Researcher: The target is a thioredoxin family protein from Absicoccus: MKPVHTNEDYVKAMLQDSISVFLFTGFGCSDCVGMDTIIAHIQPKFANVSFYKVERDELSDLCRDLGVMSVPSFIAYRDGHEISRYVTPFRKTEQEVMDYVAMTVEKEYGNAKI

The starting design is an 82-residue minibinder: MSEEERREKKKVARIFLALLERINRAKKNSEPGKENARLVIRAMRAYQNGDHDKYRSALKALKERLKDDKEARELIEKLMKQ

Computed backbone of the complex, before any changes:
């Protein structure tokens, strides 16, 4: 998981030609405990997905602008556009995170049939 | 989205990246530079959401804040034509 320390880091990551998933965490966030381990477990299953970590308290104004009011939360992008977000105040299980990432990949690369 | 729509979004995103890099060269890690970068992100989000009023407002704020930087101003003018 790659750290995001500046607004420029965030913008560069979201502009990639592949999916970038951002995990938002905070200091003293009990529900964020174990998220690093969860991402380490699921990341190998999604070879074309890059994972980034944003510390809410470090980039608080950015998080406010993005509407990220709670942690742990996720937003995913490709080519500068938002694919999906998973912004809730609750702890998330490994399966819920895996399901979110899988849905995001399917939404961006899957074919919608009309 | 169509391939044409994706290409146009990528073109706009590249102009935003060029603007952000210009802001950071001029006044990296300053409080004014951090606020300018936040306005770039607000404009990008408004662009994606089709929120024309927020897009224009963010770009106008950037234009005023960067009025003495010709290169930044030219990039903002490009974005306003989108």
């Amino acid at each position: 998981m790659k750290p995001v320390h500046t607004n420029e880091d965030y913008v560069k990551a979201m502009l990639q030609d592949s999916i970038s998933v951002f995990l938002f965490t905070g200091f003293g966030c009990s529900d964020c405990v174990g998220m690093d381990t969860i991402i380490a477990h699921i990341q190998p299953k999604f070879a074309n997905v890059s994972f980034y970590k944003v510390e809410r308290d470090e980039l608080s104004d950015l998080c406010r602008d993005l509407g990220v009011m709670s942690v742990p939360s996720f937003i995913a992008y490709r080519d500068g556009h938002e694919i999906s977000r998973y912004v809730t105040p609750f702890r998330k299980t490994e399966q819920e995170v895996m399901d979110y990432v899988a849905m995001t990949v399917e939404k961006e690369y899957g074919n919608a049939k009309i | 989205m169509s391939e044409e729509e994706r290409r146009e979004k990528k073109k706009v995103a590249r102009i935003f990246l060029a603007l952000l890099e210009r802001i950071n060269r001029a006044k990296k890690n300053s409080e004014p530079g951090k606020e300018n970068a936040r306005l770039v992100i607000r404009a990008m989000r408004a662009y994606q959401n089709g929120d024309h009023d927020k897009y224009r407002s963010a770009l106008k704020a950037l234009k005023e804040r960067l009025k003495d930087d010709k290169e930044a101003r030219e990039l903002i003018e490009k974005l306003m034509k989108q």

How does it sit on the target?

Modeller: Every structure and outcome here is computed by a model, with no assay behind it. The binder rests on its first two helices. Its Leu17, Leu20, Ile41 and Met44 cover a hydrophobic patch formed by the target's Val11, Met14, Leu15 and Leu62. Around that, binder Arg38 and Arg42 form salt bridges with target Asp61 and Asp65, while binder Arg6 and Lys10 pair with target Asp79, Glu108 and Asp17.

Researcher: Is the variant with G33R and E77D a weaker or stronger partner for the target?

Modeller: Stronger, the prediction says, so it becomes the current lead. Neither position 33 in binder helix 2 nor position 77 in helix 4 holds a steady target contact, before or after. Nearby packing rearranges, but the contacts don't explain the gain, and neither mutation can be credited alone.

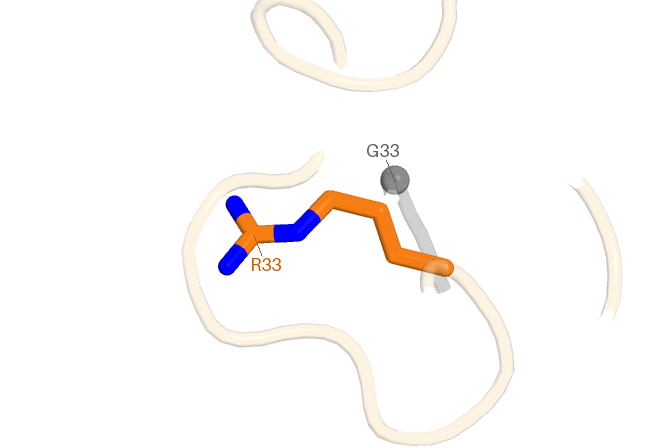
G33R, with the old side chain gray and the new one orange; target residues are blue in close-ups, but none is near enough to draw here. Only one of the repeated predictions is pictured each time, with dashes for its possible hydrogen bonds; the description keeps to bonds found in a majority of the models.

Researcher: Does R45E sacrifice binding strength?

Modeller: Yes, predicted strength falls sharply. Arg45, in binder helix 2, hydrogen-bonds to the backbone of target Asp65 and Leu66 and lies against Leu66, despite the like charge of target Arg85 nearby. With glutamate, the model cannot place the binder reliably. A negative charge is probably unwelcome so near target Asp65 and Glu82.

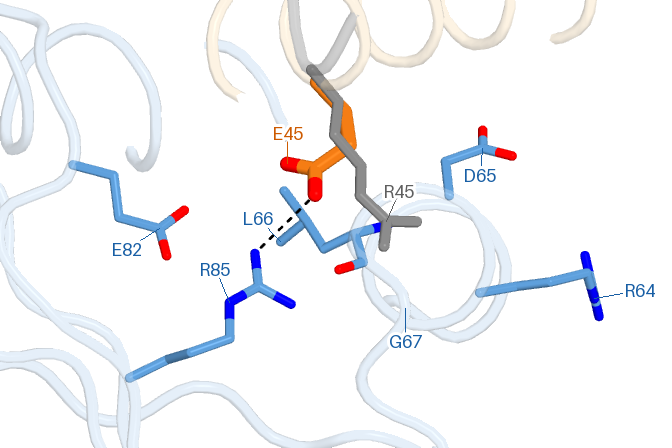
R45E beside target Asp65, Leu66, Glu82 and Arg85.

Researcher: Is N24Y with R38E an upgrade over the current lead?

Modeller: No, it's a large predicted downgrade. In the current lead, Asn24 of helix 1 hydrogen-bonds to target Glu8, and Arg38 of helix 2 bridges target Asp61 and Asp65. The variant has no dependable docked structure. Charge repulsion at 38 is a plausible cause, but the bulky tyrosine could also contribute.

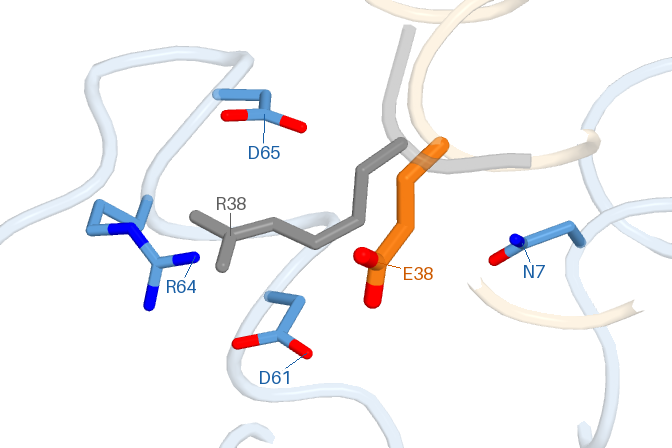
R38E with target Asn7, Asp61, Arg64 and Asp65.

Researcher: Is the R38K variant a weaker or stronger partner?

Modeller: Much weaker, the model suggests. Again it settles on no convincing arrangement. Lysine keeps the charge that pairs with target Asp61 and Asp65, so charge alone seems insufficient. It may fit this spot less well than arginine's broad, flat tip.

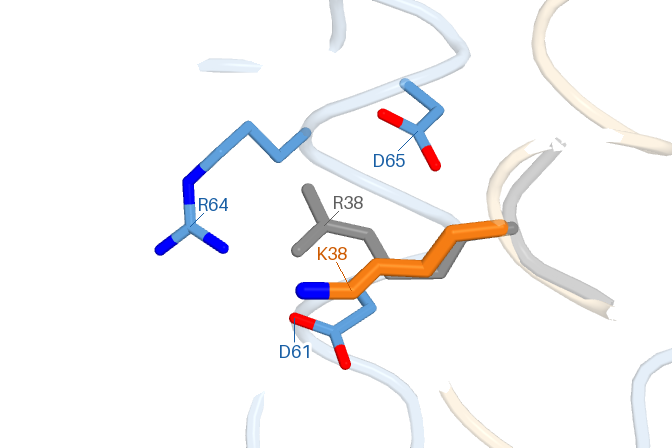
R38K near target Asp61, Arg64 and Asp65.

Researcher: Does K34A cost binding strength?

Modeller: No, predicted strength improves greatly, and this becomes the current lead. Lys34, in binder helix 2, gives up a salt bridge with target Asp61, and Ala34 makes a backbone hydrogen bond to target Asn7. The binder shifts, bringing its Phe16 against target Leu15 and its Ala13 against target Asp79. I infer that the small side chain permits a better seating, worth more than the salt bridge.

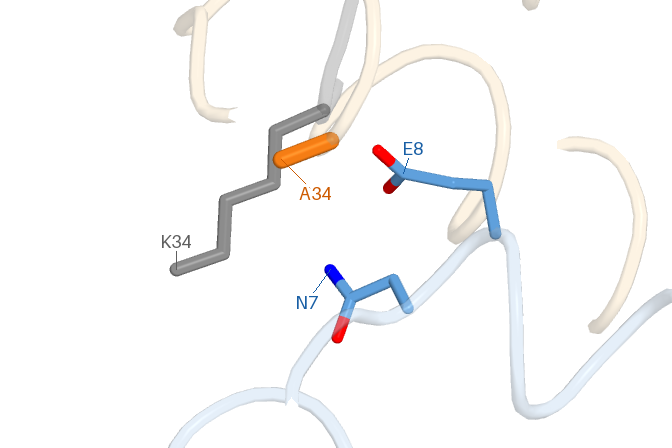
K34A by target Asn7 and Glu8, with the old binder laid onto the new pose.

Researcher: Is A37L an upgrade for binding?

Modeller: No, it's computed to be a big step down. Ala37, in binder helix 2, sits against target Asn7 and Glu8. Leucine touches the same pair, but binder Leu20 loses target Glu8 and binder Arg38 loses its bridge to target Asp61. The extra bulk probably disturbs a close fit between helices.

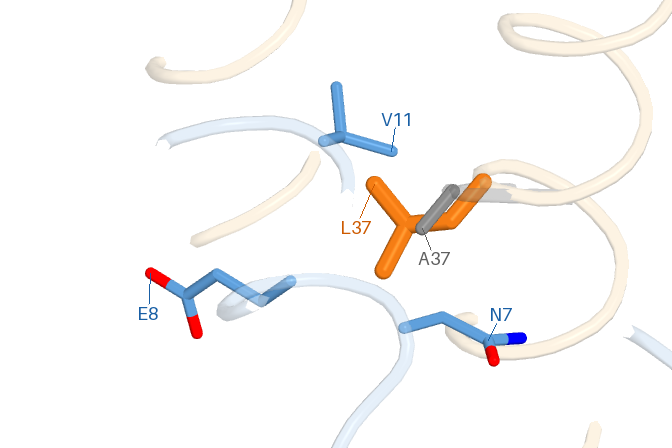
A37L against target Asn7, Glu8 and Val11.

Researcher: Does K9Y make a weaker or stronger partner?

Modeller: Stronger, by prediction, and it becomes the current lead. Both lysine and tyrosine at this helix 1 position rest on target His81, but a flat aromatic ring may suit histidine better than a flexible, charged chain does. Binder Met1 also reaches that histidine, although binder Tyr47 leaves it. Elsewhere, binder Val40 and Ile41 pick up target Val11 and Tyr10, respectively.

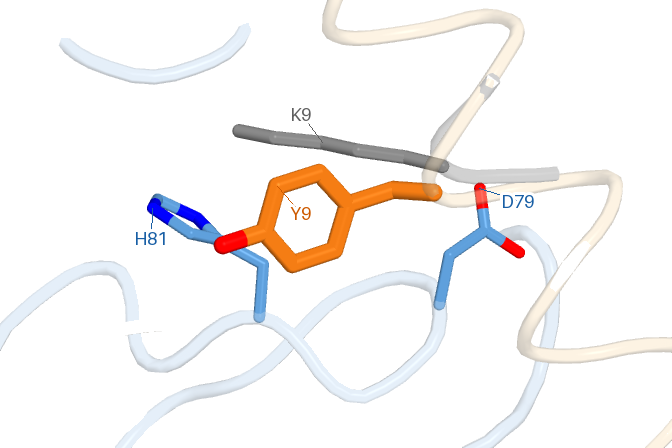
K9Y next to target Asp79 and His81.

Researcher: Does R14Q sacrifice binding strength?

Modeller: No, predicted strength is preserved, and the current lead stays. Neither arginine nor glutamine at this spot in binder helix 1 keeps a steady hold on the target, which probably explains why the charge is dispensable.

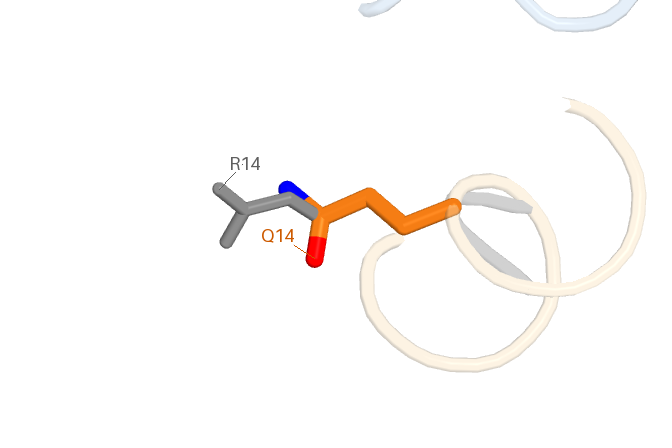
R14Q, with no target residue close enough to draw.

Researcher: Is I41M with R42K an upgrade over the current lead?

Modeller: No, it's a steep predicted downgrade. Both are in binder helix 2. Ile41 nestles among target Tyr10, Val11, Met14 and Leu62, while methionine loses Tyr10 and Met14 and picks up Asn7. Lys42 only grazes target Asp65, where arginine forms a salt bridge. The binder also shifts, and this variant alone cannot apportion the blame.

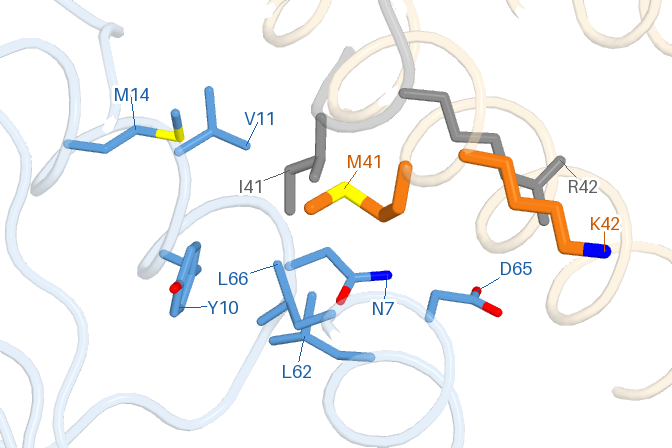
I41M and R42K with target Tyr10, Val11, Met14, Leu62 and Asp65.

Researcher: Is I41M alone a weaker or stronger partner?

Modeller: Far weaker in the prediction, so this mutation is enough for a large loss. Of isoleucine's four target partners, methionine keeps only Val11, adding Asn7. The binder moves, and its Lys10 trades target Asp17 for Asp79. Compact, branched isoleucine seems to fill this hydrophobic site better than a longer, more flexible chain.

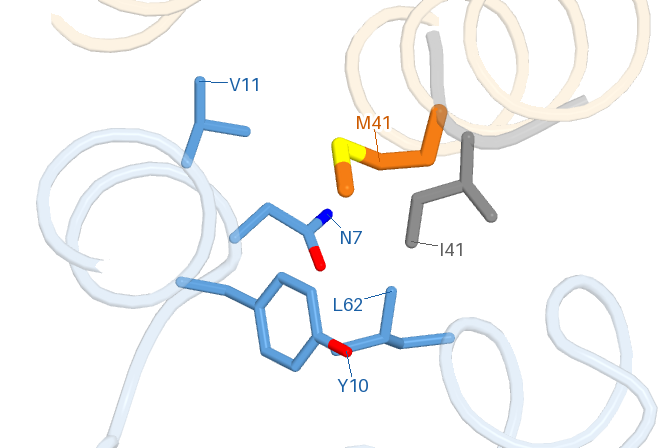
I41M among target Asn7, Tyr10, Val11 and Leu62, with the old binder laid onto the new pose.

Researcher: Does R42L give up binding strength?

Modeller: Yes, predicted strength drops. Leucine cannot replace the salt bridge from binder Arg42 to target Asp65, and it finds no other steady partner. Binder Arg38 also lets go of target Asp61. This acidic edge appears to favor a charged partner at 42 over a hydrophobic one.

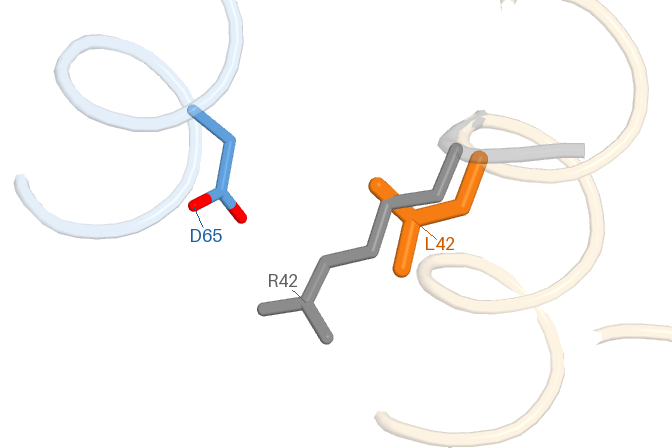
R42L opposite target Asp65.

Researcher: Is R14Q with R33A an upgrade?

Modeller: No, it's predicted to be a sideways move, so the current lead stays. Binder position 14 again has no steady partner. In the current lead, binder Arg33 forms a salt bridge with target Glu8, which alanine hardly reaches. Since R14Q alone is neutral, that bridge apparently adds little.

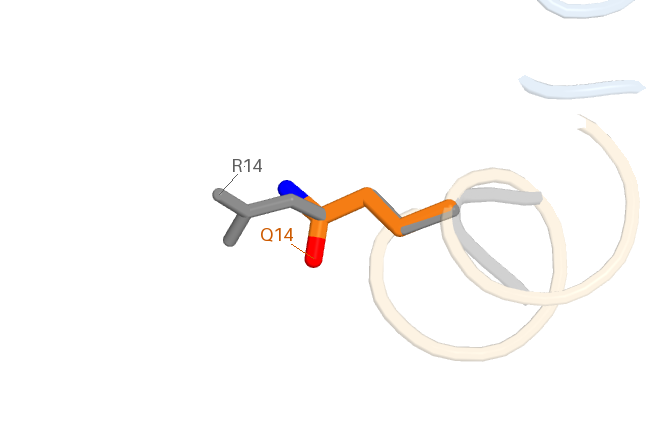
R14Q, with no target residue within drawing range.

Researcher: Is the R38S variant a weaker or stronger partner?

Modeller: Neither, as modelled, and it isn't kept. Serine replaces arginine's bridges to target Asp61 and Asp65 with hydrogen bonds to target Arg64 and Asp65. The binder shifts, and its Lys10 moves from target Asp17 to Asp79. These new contacts may compensate, so a positive charge at 38 isn't essential here. Lysine's poor showing comes from an earlier lead, which limits the comparison.

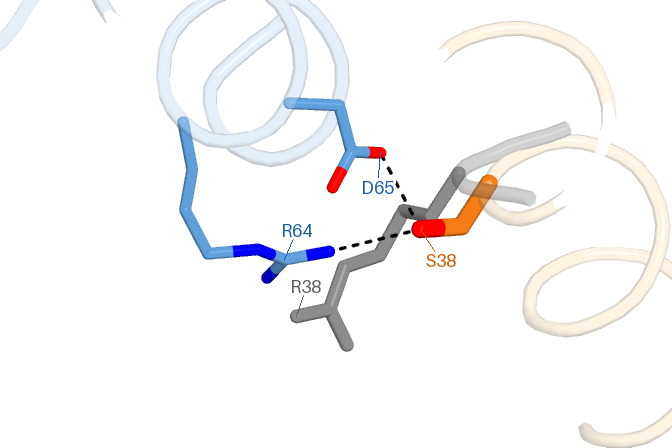
R38S near target Arg64 and Asp65, with the old binder laid onto the new pose.

Researcher: Does R14Q with I41M sacrifice binding strength?

Modeller: Yes, the predicted loss is large. Binder Gln14 now touches target Leu15, but Met41 again contacts only target Asn7 and Val11. The binder shifts, and its Phe16 comes off target Leu15. The separate mutations point to methionine as the cause.

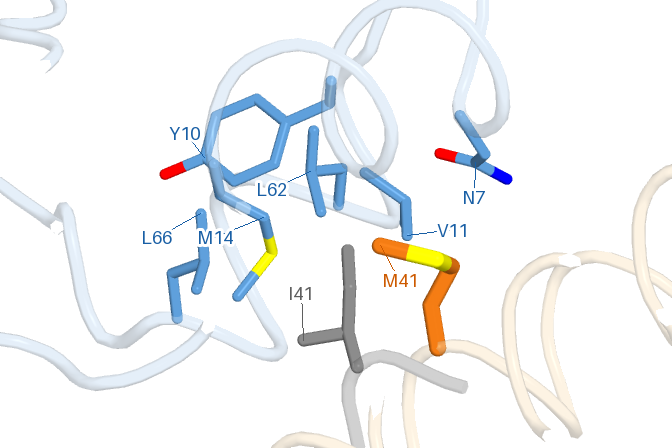
I41M with target Asn7, Tyr10, Val11, Met14 and Leu62.

Researcher: Is R45W an upgrade over the current lead?

Modeller: No, the model rates them about level, so the current lead stays. Tryptophan drops arginine's hydrogen bond to the target Asp65 backbone and its contact with target Leu66, and leans on target Glu82 instead. That contact, plus relief from repulsion by target Arg85, may offset the loss.

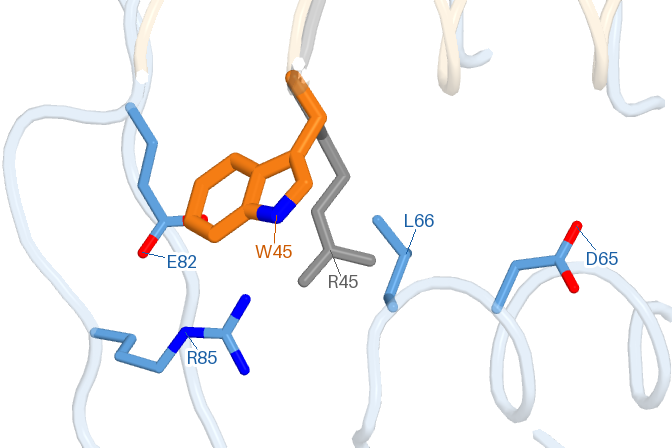
R45W among target Asp65, Leu66, Glu82 and Arg85.

Researcher: Is the R45H variant a weaker or stronger partner?

Modeller: Neither, by prediction, and it isn't kept. Histidine merely brushes target Leu66, Tyr77 and Glu82, without arginine's backbone hydrogen bond. Arginine's contacts thus look dispensable, and glutamate's penalty, seen on an earlier lead, more likely reflects its negative charge.

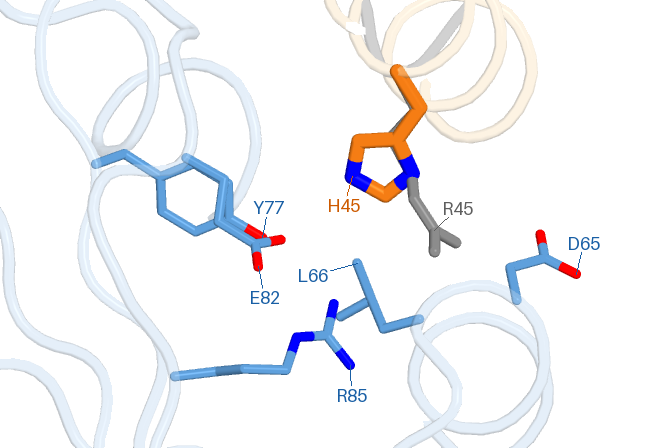
R45H near target Asp65, Leu66, Tyr77, Glu82 and Arg85.

Researcher: Which design is best overall?

Modeller: The one carrying K9Y, G33R, K34A and E77D. It is predicted to bind far better than the start, with a confidently modelled interface. Its sequence is: MSEEERREYKKVARIFLALLERINRAKKNSEPRAENARLVIRAMRAYQNGDHDKYRSALKALKERLKDDKEARELIDKLMKQ

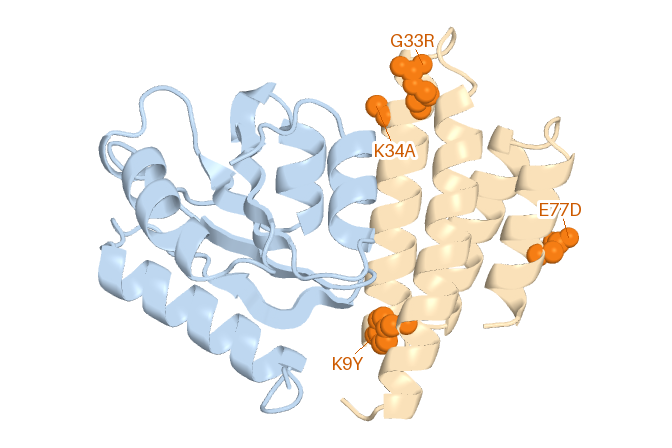
The final complex, with the target pale blue, the binder pale orange and the side chains that differ from the start as orange spheres.

Researcher: What does this target want from a binder?

Modeller: The predictions favor hydrophobic cover for target Tyr10, Val11, Met14, Leu15 and Leu62. That comes from branched Ile41 on the binder, supported by Phe16, Leu17, Leu20, Val40 and Met44. They favor small residues at binder positions 34 and 37, near target Asn7 and Glu8, and tyrosine at 9 against target His81.

At the target's acidic edge around Asp61 and Asp65, they favor arginine at binder position 42, and arginine or serine at 38. Binder positions 14 and 33 tolerate the replacements tried, and 45 accepts arginine, tryptophan or histidine. The changes to avoid are methionine at 41, leucine at 37 or 42, glutamate at 45 and, at least while Lys34 is present, lysine at 38.